# A nanobody against an anti-sigma factor antagonist

An arginine projects from a helix of the target, an anti-sigma factor antagonist from Acetobacteraceae. It lies beside a second arginine, in a patch that also offers hydrophobic side chains and small hydroxyl groups. All structures and binding effects here are predictions from evaluating computer-built interfaces, not measurements.

Target sequence: MDLAFETLPSGALCIALTGRLDITGASAVELRFTALAAGHKAVVVDMDGVEFMASMGLRLLVMAARAANSKGGRLVLWRPRPVVADVITTSGLDALLPMVTELSEAESRVQA

Starting nanobody: EVQLVESGGGLVQAGGSLRLSCVASGIHHRQQKGAWYRQPPGNERDWVATIFWRQYGIADSVKGRFTVSRDNAKNTLYLQMNSLEPEDTATYYCWDITDTIWGQGTLVTVSS

Folding the sequences together gives this model.
């Protein structure tokens, strides 16, 4: 599991995750991901590179979204693959973890 | 090899209460994470409640009447249903986030 990030022209932070978001993958990026998500008001998580997500990966995303929301920020998932999106929706967590397919929509959502 | 078995359904008069259980078998004890759904006769499954680590979610239609909880020592999720209405008549299913599986369902019938 690899993590890259950049600041978008809108000022939003884009965090790109690549690999498997299982126990090992979530642990590998937890500190960096949490610090980046907590440090910014507008966070877009690019999920296109996430092949698979287990419950520990889902926990990482939920905790980051809650942390952002508690500080008046917003976190949005951009282009999660169907297998990942289905788990989030079926688990009833899509209100906490909004998912979009277009970057412009992601940026609009996080600008609140 | 994990299986979910719902129980506690039955016939109850409007205004009554039921407590549904969802027992996960074939596993060692673990942190239970899941959702409750219901399927009214002839309709699709509707999300009811979610428990995921410290995150709770309750559908607006049952907020204030239903409560989700767990007993990790027994590998069990619970749905406490109070002030039942005829519209709550459905087969209730549990969804396990960890293993991404459904239970077989338990029928709840609320008579007027």
């Amino acid at each position: 599991m690899d993590l890259a990030f950049e600041t978008l022209p809108s000022g939003a932070l884009c965090i790109a995750l690549t690999g498997r978001l299982d126990i090992t993958g979530a642990s590998a990026v937890e500190l960096r991901f949490t610090a980046l998500a907590a440090g910014h008001k507008a966070v877009v998580v690019d999920m296109d590179g996430v092949e698979f997500m287990a419950s520990m990966g889902l926990r990482l995303l939920v905790m980051a979204a809650r942390a952002a929301n508690s500080k008046g920020g917003r976190l949005v998932l951009w282009r999660p693959r169907p297998v990942v999106a289905d788990v989030i929706t079926t688990s009833g967590l899509d209100a906490l973890l909004p998912m979009v397919t277009e970057l412009s929509e992601a940026e609009s959502r996080v600008q609140a | 090899e994990v299986q979910l078995v719902e129980s506690g359904g039955g016939l109850v008069q409007a205004g009554g209460s039921l407590r549904l259980s969802c027992v996960a078998s074939g596993i060692h004890h673990r942190q239970q994470k899941g959702a409750w759904y219901r399927q009214p006769p002839g309709n699709e499954r509707d999300w009811v409640a979610t428990i995921f680590w410290r995150q709770y979610g309750i559908a607006d239609s049952v907020k204030g009447r239903f409560t989700v909880s767990r007993d990790n020592a027994k590998n069990t999720l619970y749905l406490q249903m109070n002030s039942l209405e005829p519209e709550d008549t459905a087969t209730y299913y549990c969804w396990d986030i960890t293993d991404t599986i459904w239970g077989q369902g338990t029928l709840v019938t609320v008579s007027s």

Numbering is sequential along each chain, with no antibody scheme. The site comprises a target helix running through Ser55, Leu58, Arg59, Val62 and Arg66, and a neighboring stretch from Val87 to Leu93. The binder initially meets the helix with CDR2, and target Thr90 and Ser91 mainly with framework and CDR3 residues. Every replacement is in the binder, and each candidate is compared with the baseline, the best design so far.

## Phe52→Val/Arg54→Tyr/Thr100→Trp

In the modelled complex, this candidate binds far less favorably than the baseline. Phe52 in CDR2 rests against target Leu58, Arg59, Val62 and Leu93, whereas binder Arg54 and Thr100 only graze the target. No reliable pose emerges. Valine may be too small to cover that surface, though the three replacements cannot be separated.

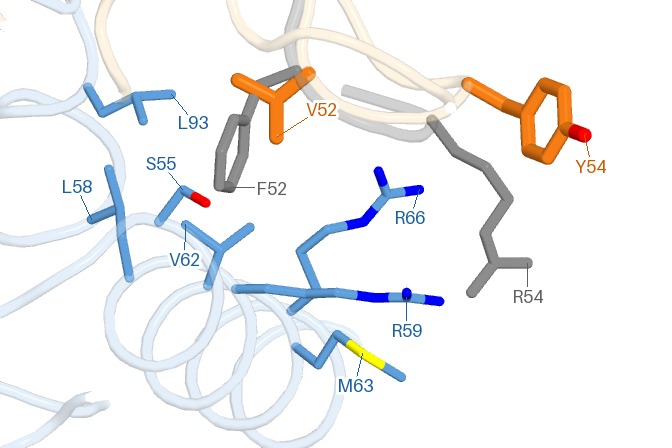
Phe52→Val/Arg54→Tyr on the baseline pose near target Leu58, Val62 and Arg66, with old side chains gray, new ones orange and target residues blue. Only one of the repeated predictions is pictured each time, with dashes for its possible hydrogen bonds; some don't hold up in repeat predictions, and the text doesn't count them.

## Phe52→Trp

With this replacement alone, the binder is predicted to bind worse. Tryptophan keeps an aromatic ring beside target Leu58 and Val62, but the placement becomes uncertain. The larger ring may fit poorly in these particular surroundings.

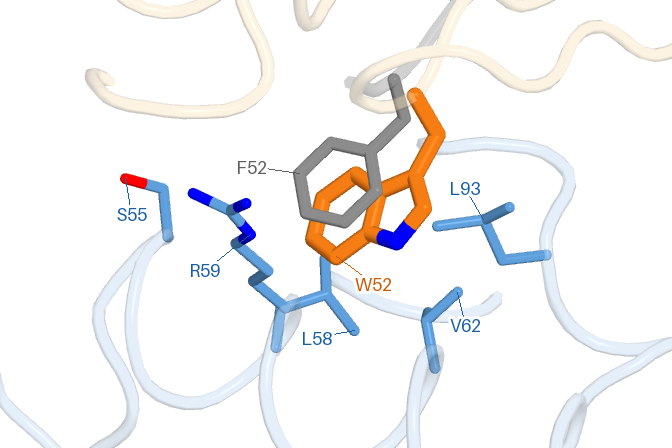
Phe52→Trp on the baseline pose beside target Leu58, Arg59 and Val62.

## His29→Ala/Lys33→Gly/Arg54→Asp

The prediction, in brief: far better. Binder Arg54 only brushes target Arg66, a like charge, while Asp54 forms a salt bridge with it. Neither new CDR1 residue makes steady contact, and binder Phe52 loses target Leu93. Charge reversal is a plausible explanation, although it is not tested alone. All three replacements enter the baseline.

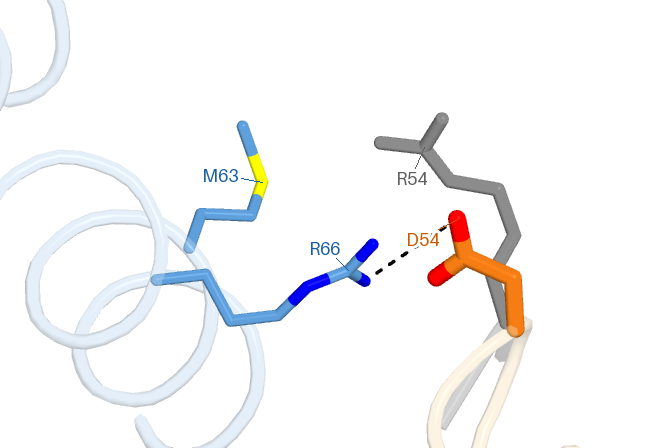
Arg54→Asp beside target Met63 and Arg66.

## Thr50→Ser/Phe52→Arg/Asp54→Leu

This candidate is expected to fall far short of the baseline. It has no dependable pose. The CDR2 replacements remove the salt bridge to target Arg66, put a positive charge near target Arg59, and trim Thr50, which touches target Leu93 and hydrogen-bonds to the Ser91 backbone. Any of these could contribute.

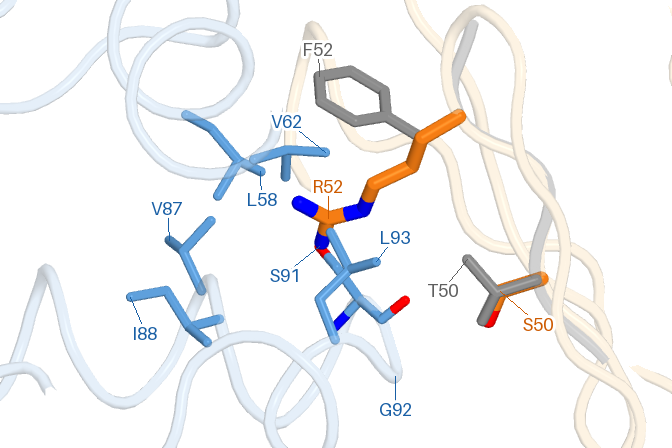
Phe52→Arg/Thr50→Ser on the baseline pose near target Leu58, Val62 and Ser91.

## Ala35→Gly/Ile97→Gln/Thr98→Val

The computed verdict is much weaker binding. In the baseline, CDR3 Ile97 leans on target Ser91, while binder Ala35 and Thr98 lie at the fringe of contact. The candidate settles into no clear pose. A polar glutamine may be a poor substitute for isoleucine here, but the sparse contacts explain little.

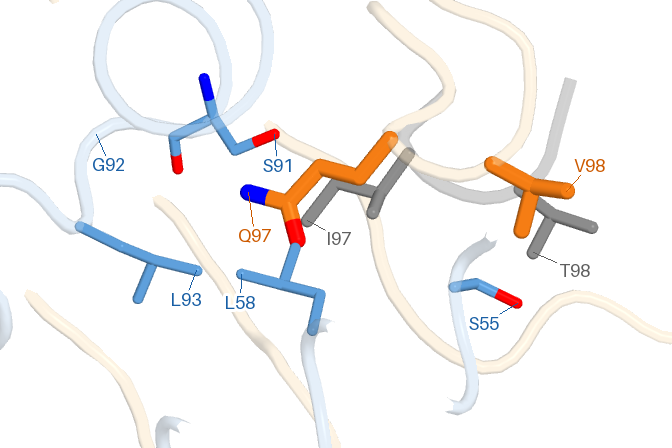
Ile97→Gln/Thr98→Val on the baseline pose near target Ser55, Leu58 and Ser91.

## Ala35→Ser/Asp54→Glu/Gln55→Glu

Modelling has this candidate binding less favorably than the baseline. Binder Ser35 gains a hydrogen bond to the target Ser91 backbone, and Glu55 takes over the salt bridge to target Arg66. However, binder Glu54 has no steady contact, Thr50 leaves target Leu93, and Trp95 loses its hydrogen bond to target Ser91. The new polar contacts apparently do not repay these losses.

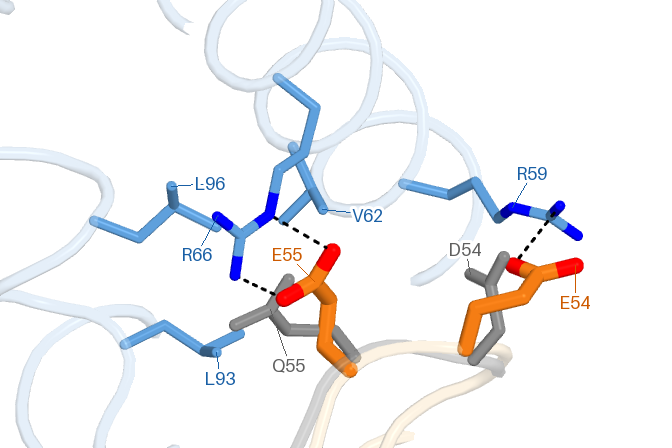
Gln55→Glu/Asp54→Glu near target Arg59, Val62 and Arg66.

## Phe52→Trp/Ile97→Met/Thr98→Asp

With these replacements, the binder is predicted to bind better. Trp52 keeps the phenylalanine's contacts, reaches target Leu93 and hydrogen-bonds to the target Ser55 backbone. In CDR3, Met97 lies against target Ser55 and Leu58, where isoleucine touched Ser91. Asp98 turns a glancing contact into hydrogen bonds with both the side chain and backbone of target Ser55.

Framework Trp47 also gains a hydrogen bond to the target Ser91 backbone. Binder Asp54 gives up target Arg66 and pairs with Arg59 instead, while binder Thr50 and Gln55 lose their leucine contacts. Trp52 fared worse alone in the starting design, so its value seems to depend on the surrounding residues. All three replacements carry forward.

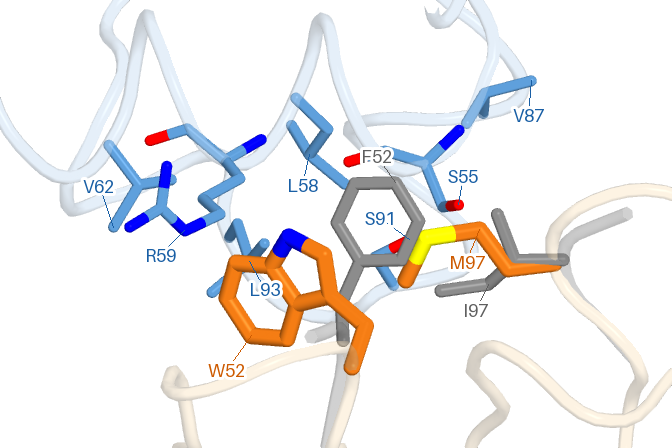
Phe52→Trp/Ile97→Met near target Ser55, Leu58 and Leu93, with the previous binder laid onto the new pose.

## Thr50→Ile/Tyr56→Arg/Gly57→Lys

The forecast here is far worse, with no trustworthy pose. Isoleucine lacks the hydroxyl that lets Thr50 hydrogen-bond to the target Ser91 backbone. The other two CDR2 replacements add positive charge near target Arg66, which bonds to the backbone of binder Tyr56. Both the lost bond and repulsion are plausible costs.

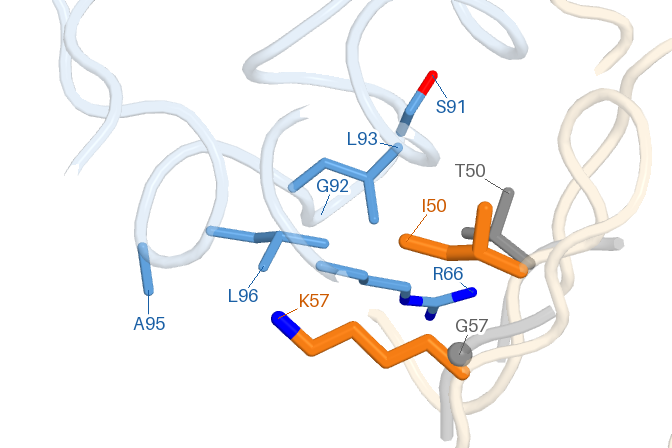
Thr50→Ile/Gly57→Lys on the baseline pose near target Arg66, Ser91 and Leu93.

## Thr50→Tyr/Trp53→Gln/Gln55→Trp

This candidate is expected to trail the baseline by a wide margin. Binder Trp53 covers target Ile23, Ser55, Met56 and Arg59, and binder Gln55 hydrogen-bonds to target Arg66. The replacements strip away that broad ring and add bulk at two smaller polar positions, which may be why no convincing pose remains.

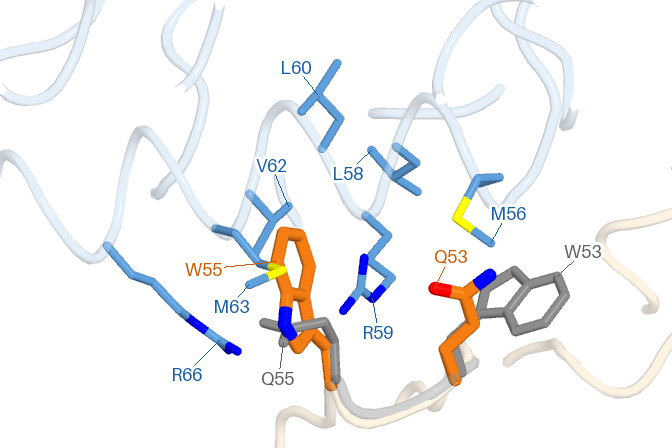
Gln55→Trp/Trp53→Gln on the baseline pose near target Met56, Arg59 and Arg66.

## Trp52→Tyr/Tyr56→Thr/Asp98→Thr

Predicted binding worsens sharply, and the pose is unresolved. Tyrosine offers a smaller ring than Trp52, and threonine lacks the carboxylate with which Asp98 engages target Ser55. Binder Tyr56 bonds to target Arg66 through its backbone, so the contacts say little about changing its side chain.

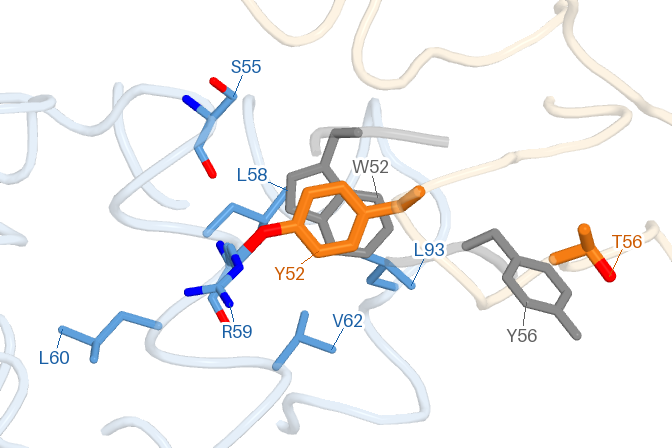
Trp52→Tyr/Tyr56→Thr near target Ser55, Leu58 and Arg59.

## Gln32→Ile/Ala35→Ile/Asp98→Tyr

In simulation, this candidate binds far less favorably than the baseline. CDR1 Gln32 and Ala35 scarcely reach the target, whereas Asp98 hydrogen-bonds to target Ser55. With no credible pose, the cause is uncertain: tyrosine may disrupt those bonds, or the isoleucines may crowd the binder itself.

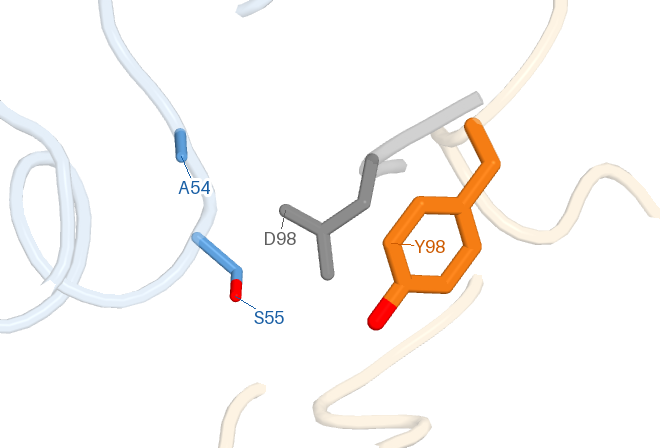
Asp98→Tyr on the baseline pose beside target Ala54 and Ser55.

## Asp54→Glu/Gln55→Arg/Trp95→Leu

With these replacements, the binder is modelled as binding much worse, and its position is unclear. Glutamate lengthens the acid paired with target Arg59, and binder Arg55 brings a like charge toward target Arg66. Leucine removes the CDR3 ring that spans target Val87, Thr90 and Ser91. Both parts of the site are probably disturbed.

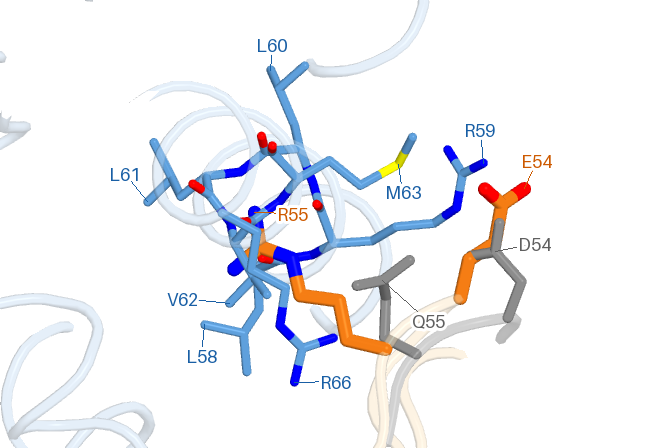
Gln55→Arg/Asp54→Glu on the baseline pose near target Arg59, Met63 and Arg66.

## Gln55→Asp/Met97→Ile/Asp98→Gln

The computed result, in short: much worse. No firm pose is found. Aspartate is shorter than binder Gln55 and may not reach target Arg66, despite its suitable charge. The CDR3 replacements also alter both residues that engage target Ser55, trading flexible methionine for a branched side chain and an acid for an amide.

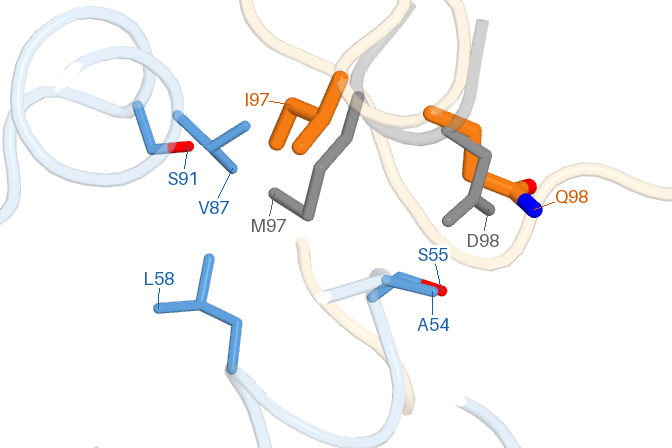
Met97→Ile/Asp98→Gln on the baseline pose near target Ser55 and Leu58.

## Gly57→Val

This candidate is expected to surpass the baseline by a wide margin. Gly57 in CDR2 has no side chain and only skims target Arg66. Valine reaches target Leu93, and binder Asp98 now also fits closely against target Ser55. The gain belongs to this single replacement, probably because it covers exposed hydrophobic surface and perhaps stiffens the loop. Val57 joins the baseline.

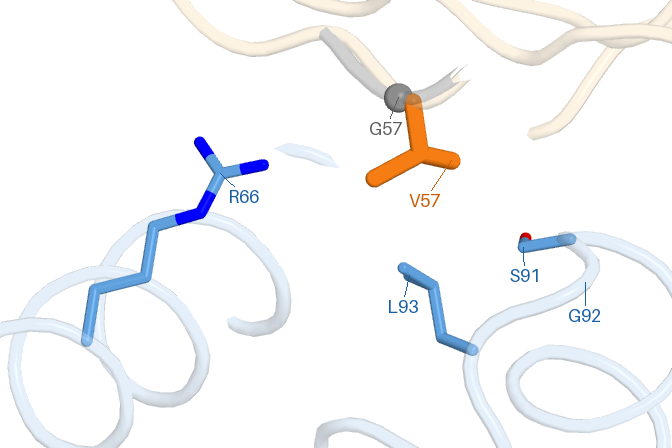
Gly57→Val near target Arg66, Gly92 and Leu93.

## Tyr56→Phe/Val57→Asn/Asp98→Leu

The modelled verdict is a large loss of binding, without a well-defined pose. Asparagine puts a polar group where Val57 meets target Leu93, and leucine cannot make Asp98's side-chain hydrogen bonds to target Ser55. These seem likelier causes than removing the hydroxyl of binder Tyr56.

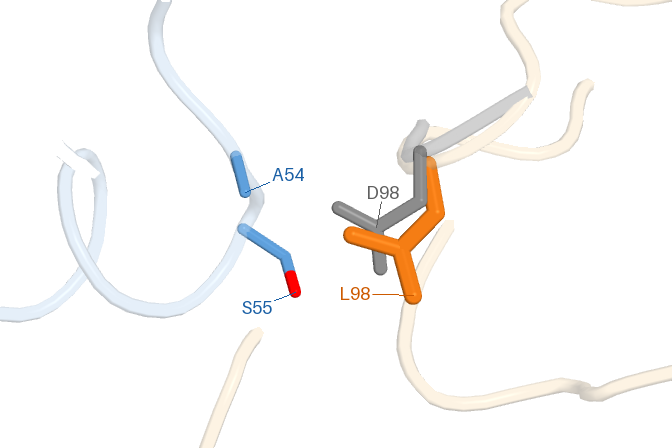
Asp98→Leu on the baseline pose beside target Ala54 and Ser55.

## Trp52→Phe/Asp54→Ala/Trp95→Phe

In the computed complex, this candidate binds far less favorably than the baseline. Binder Phe52 keeps the tryptophan's contacts except target Ser55, and Ala54 loses the salt bridge to target Arg59. Phe95 retains target Thr90 but not Val87 or Ser91, and framework Trp102 comes away from Thr90. Binder Gln55 picks up target Met63, apparently too little to offset the thinner interface.

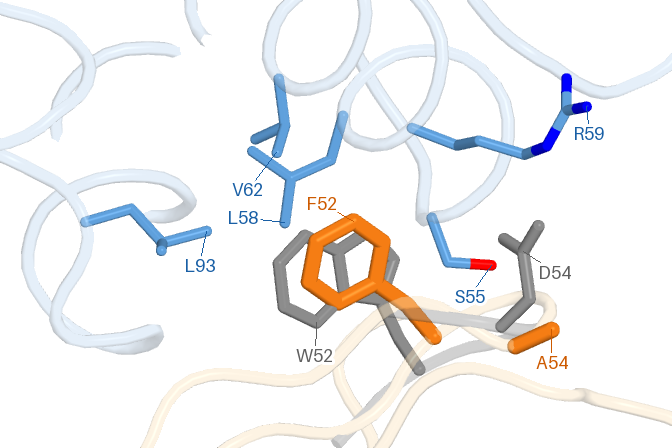
Trp52→Phe/Asp54→Ala near target Ser55, Leu58 and Arg59.

## What this target wants from a binder

The best design is the Gly57→Val candidate, which carries His29→Ala/Lys33→Gly/Phe52→Trp/Arg54→Asp/Gly57→Val/Ile97→Met/Thr98→Asp. It is predicted to bind far better than the starting nanobody, with a confidently modelled interface.

Final sequence: EVQLVESGGGLVQAGGSLRLSCVASGIHARQQGGAWYRQPPGNERDWVATIWWDQYVIADSVKGRFTVSRDNAKNTLYLQMNSLEPEDTATYYCWDMDDTIWGQGTLVTVSS

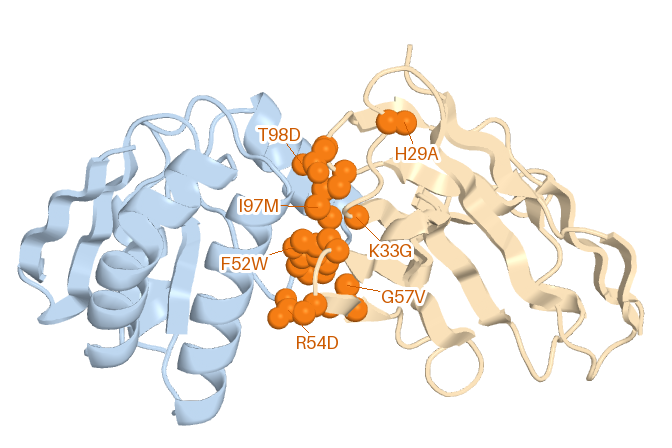
The final complex, with the target pale blue, the binder pale orange and side chains that differ from the start as orange spheres.

Along the target helix, the predictions favor broad aromatic rings at binder positions 52 and 53, with Trp52 accompanied by Met97 against target Leu58 and Asp98 bonding to target Ser55. Near the target's arginines, they favor a short acid at binder position 54 for Arg59 and glutamine at 55 for Arg66.

On the neighboring stretch, they favor a small hydrophobic side chain at binder position 57 against target Leu93, threonine at 50 for the target Ser91 backbone, and tryptophan at 95 across target Val87, Thr90 and Ser91. Framework Tyr37, Trp47 and Trp102 also contact this stretch but are never varied.

The predictions disfavor positive charge in CDR2 near the arginines, smaller residues in place of the interface tryptophans, bulk at binder position 50, and loss of Asp98. Most of these preferences are inferred from grouped replacements, and only Val57 shows a predicted gain on its own.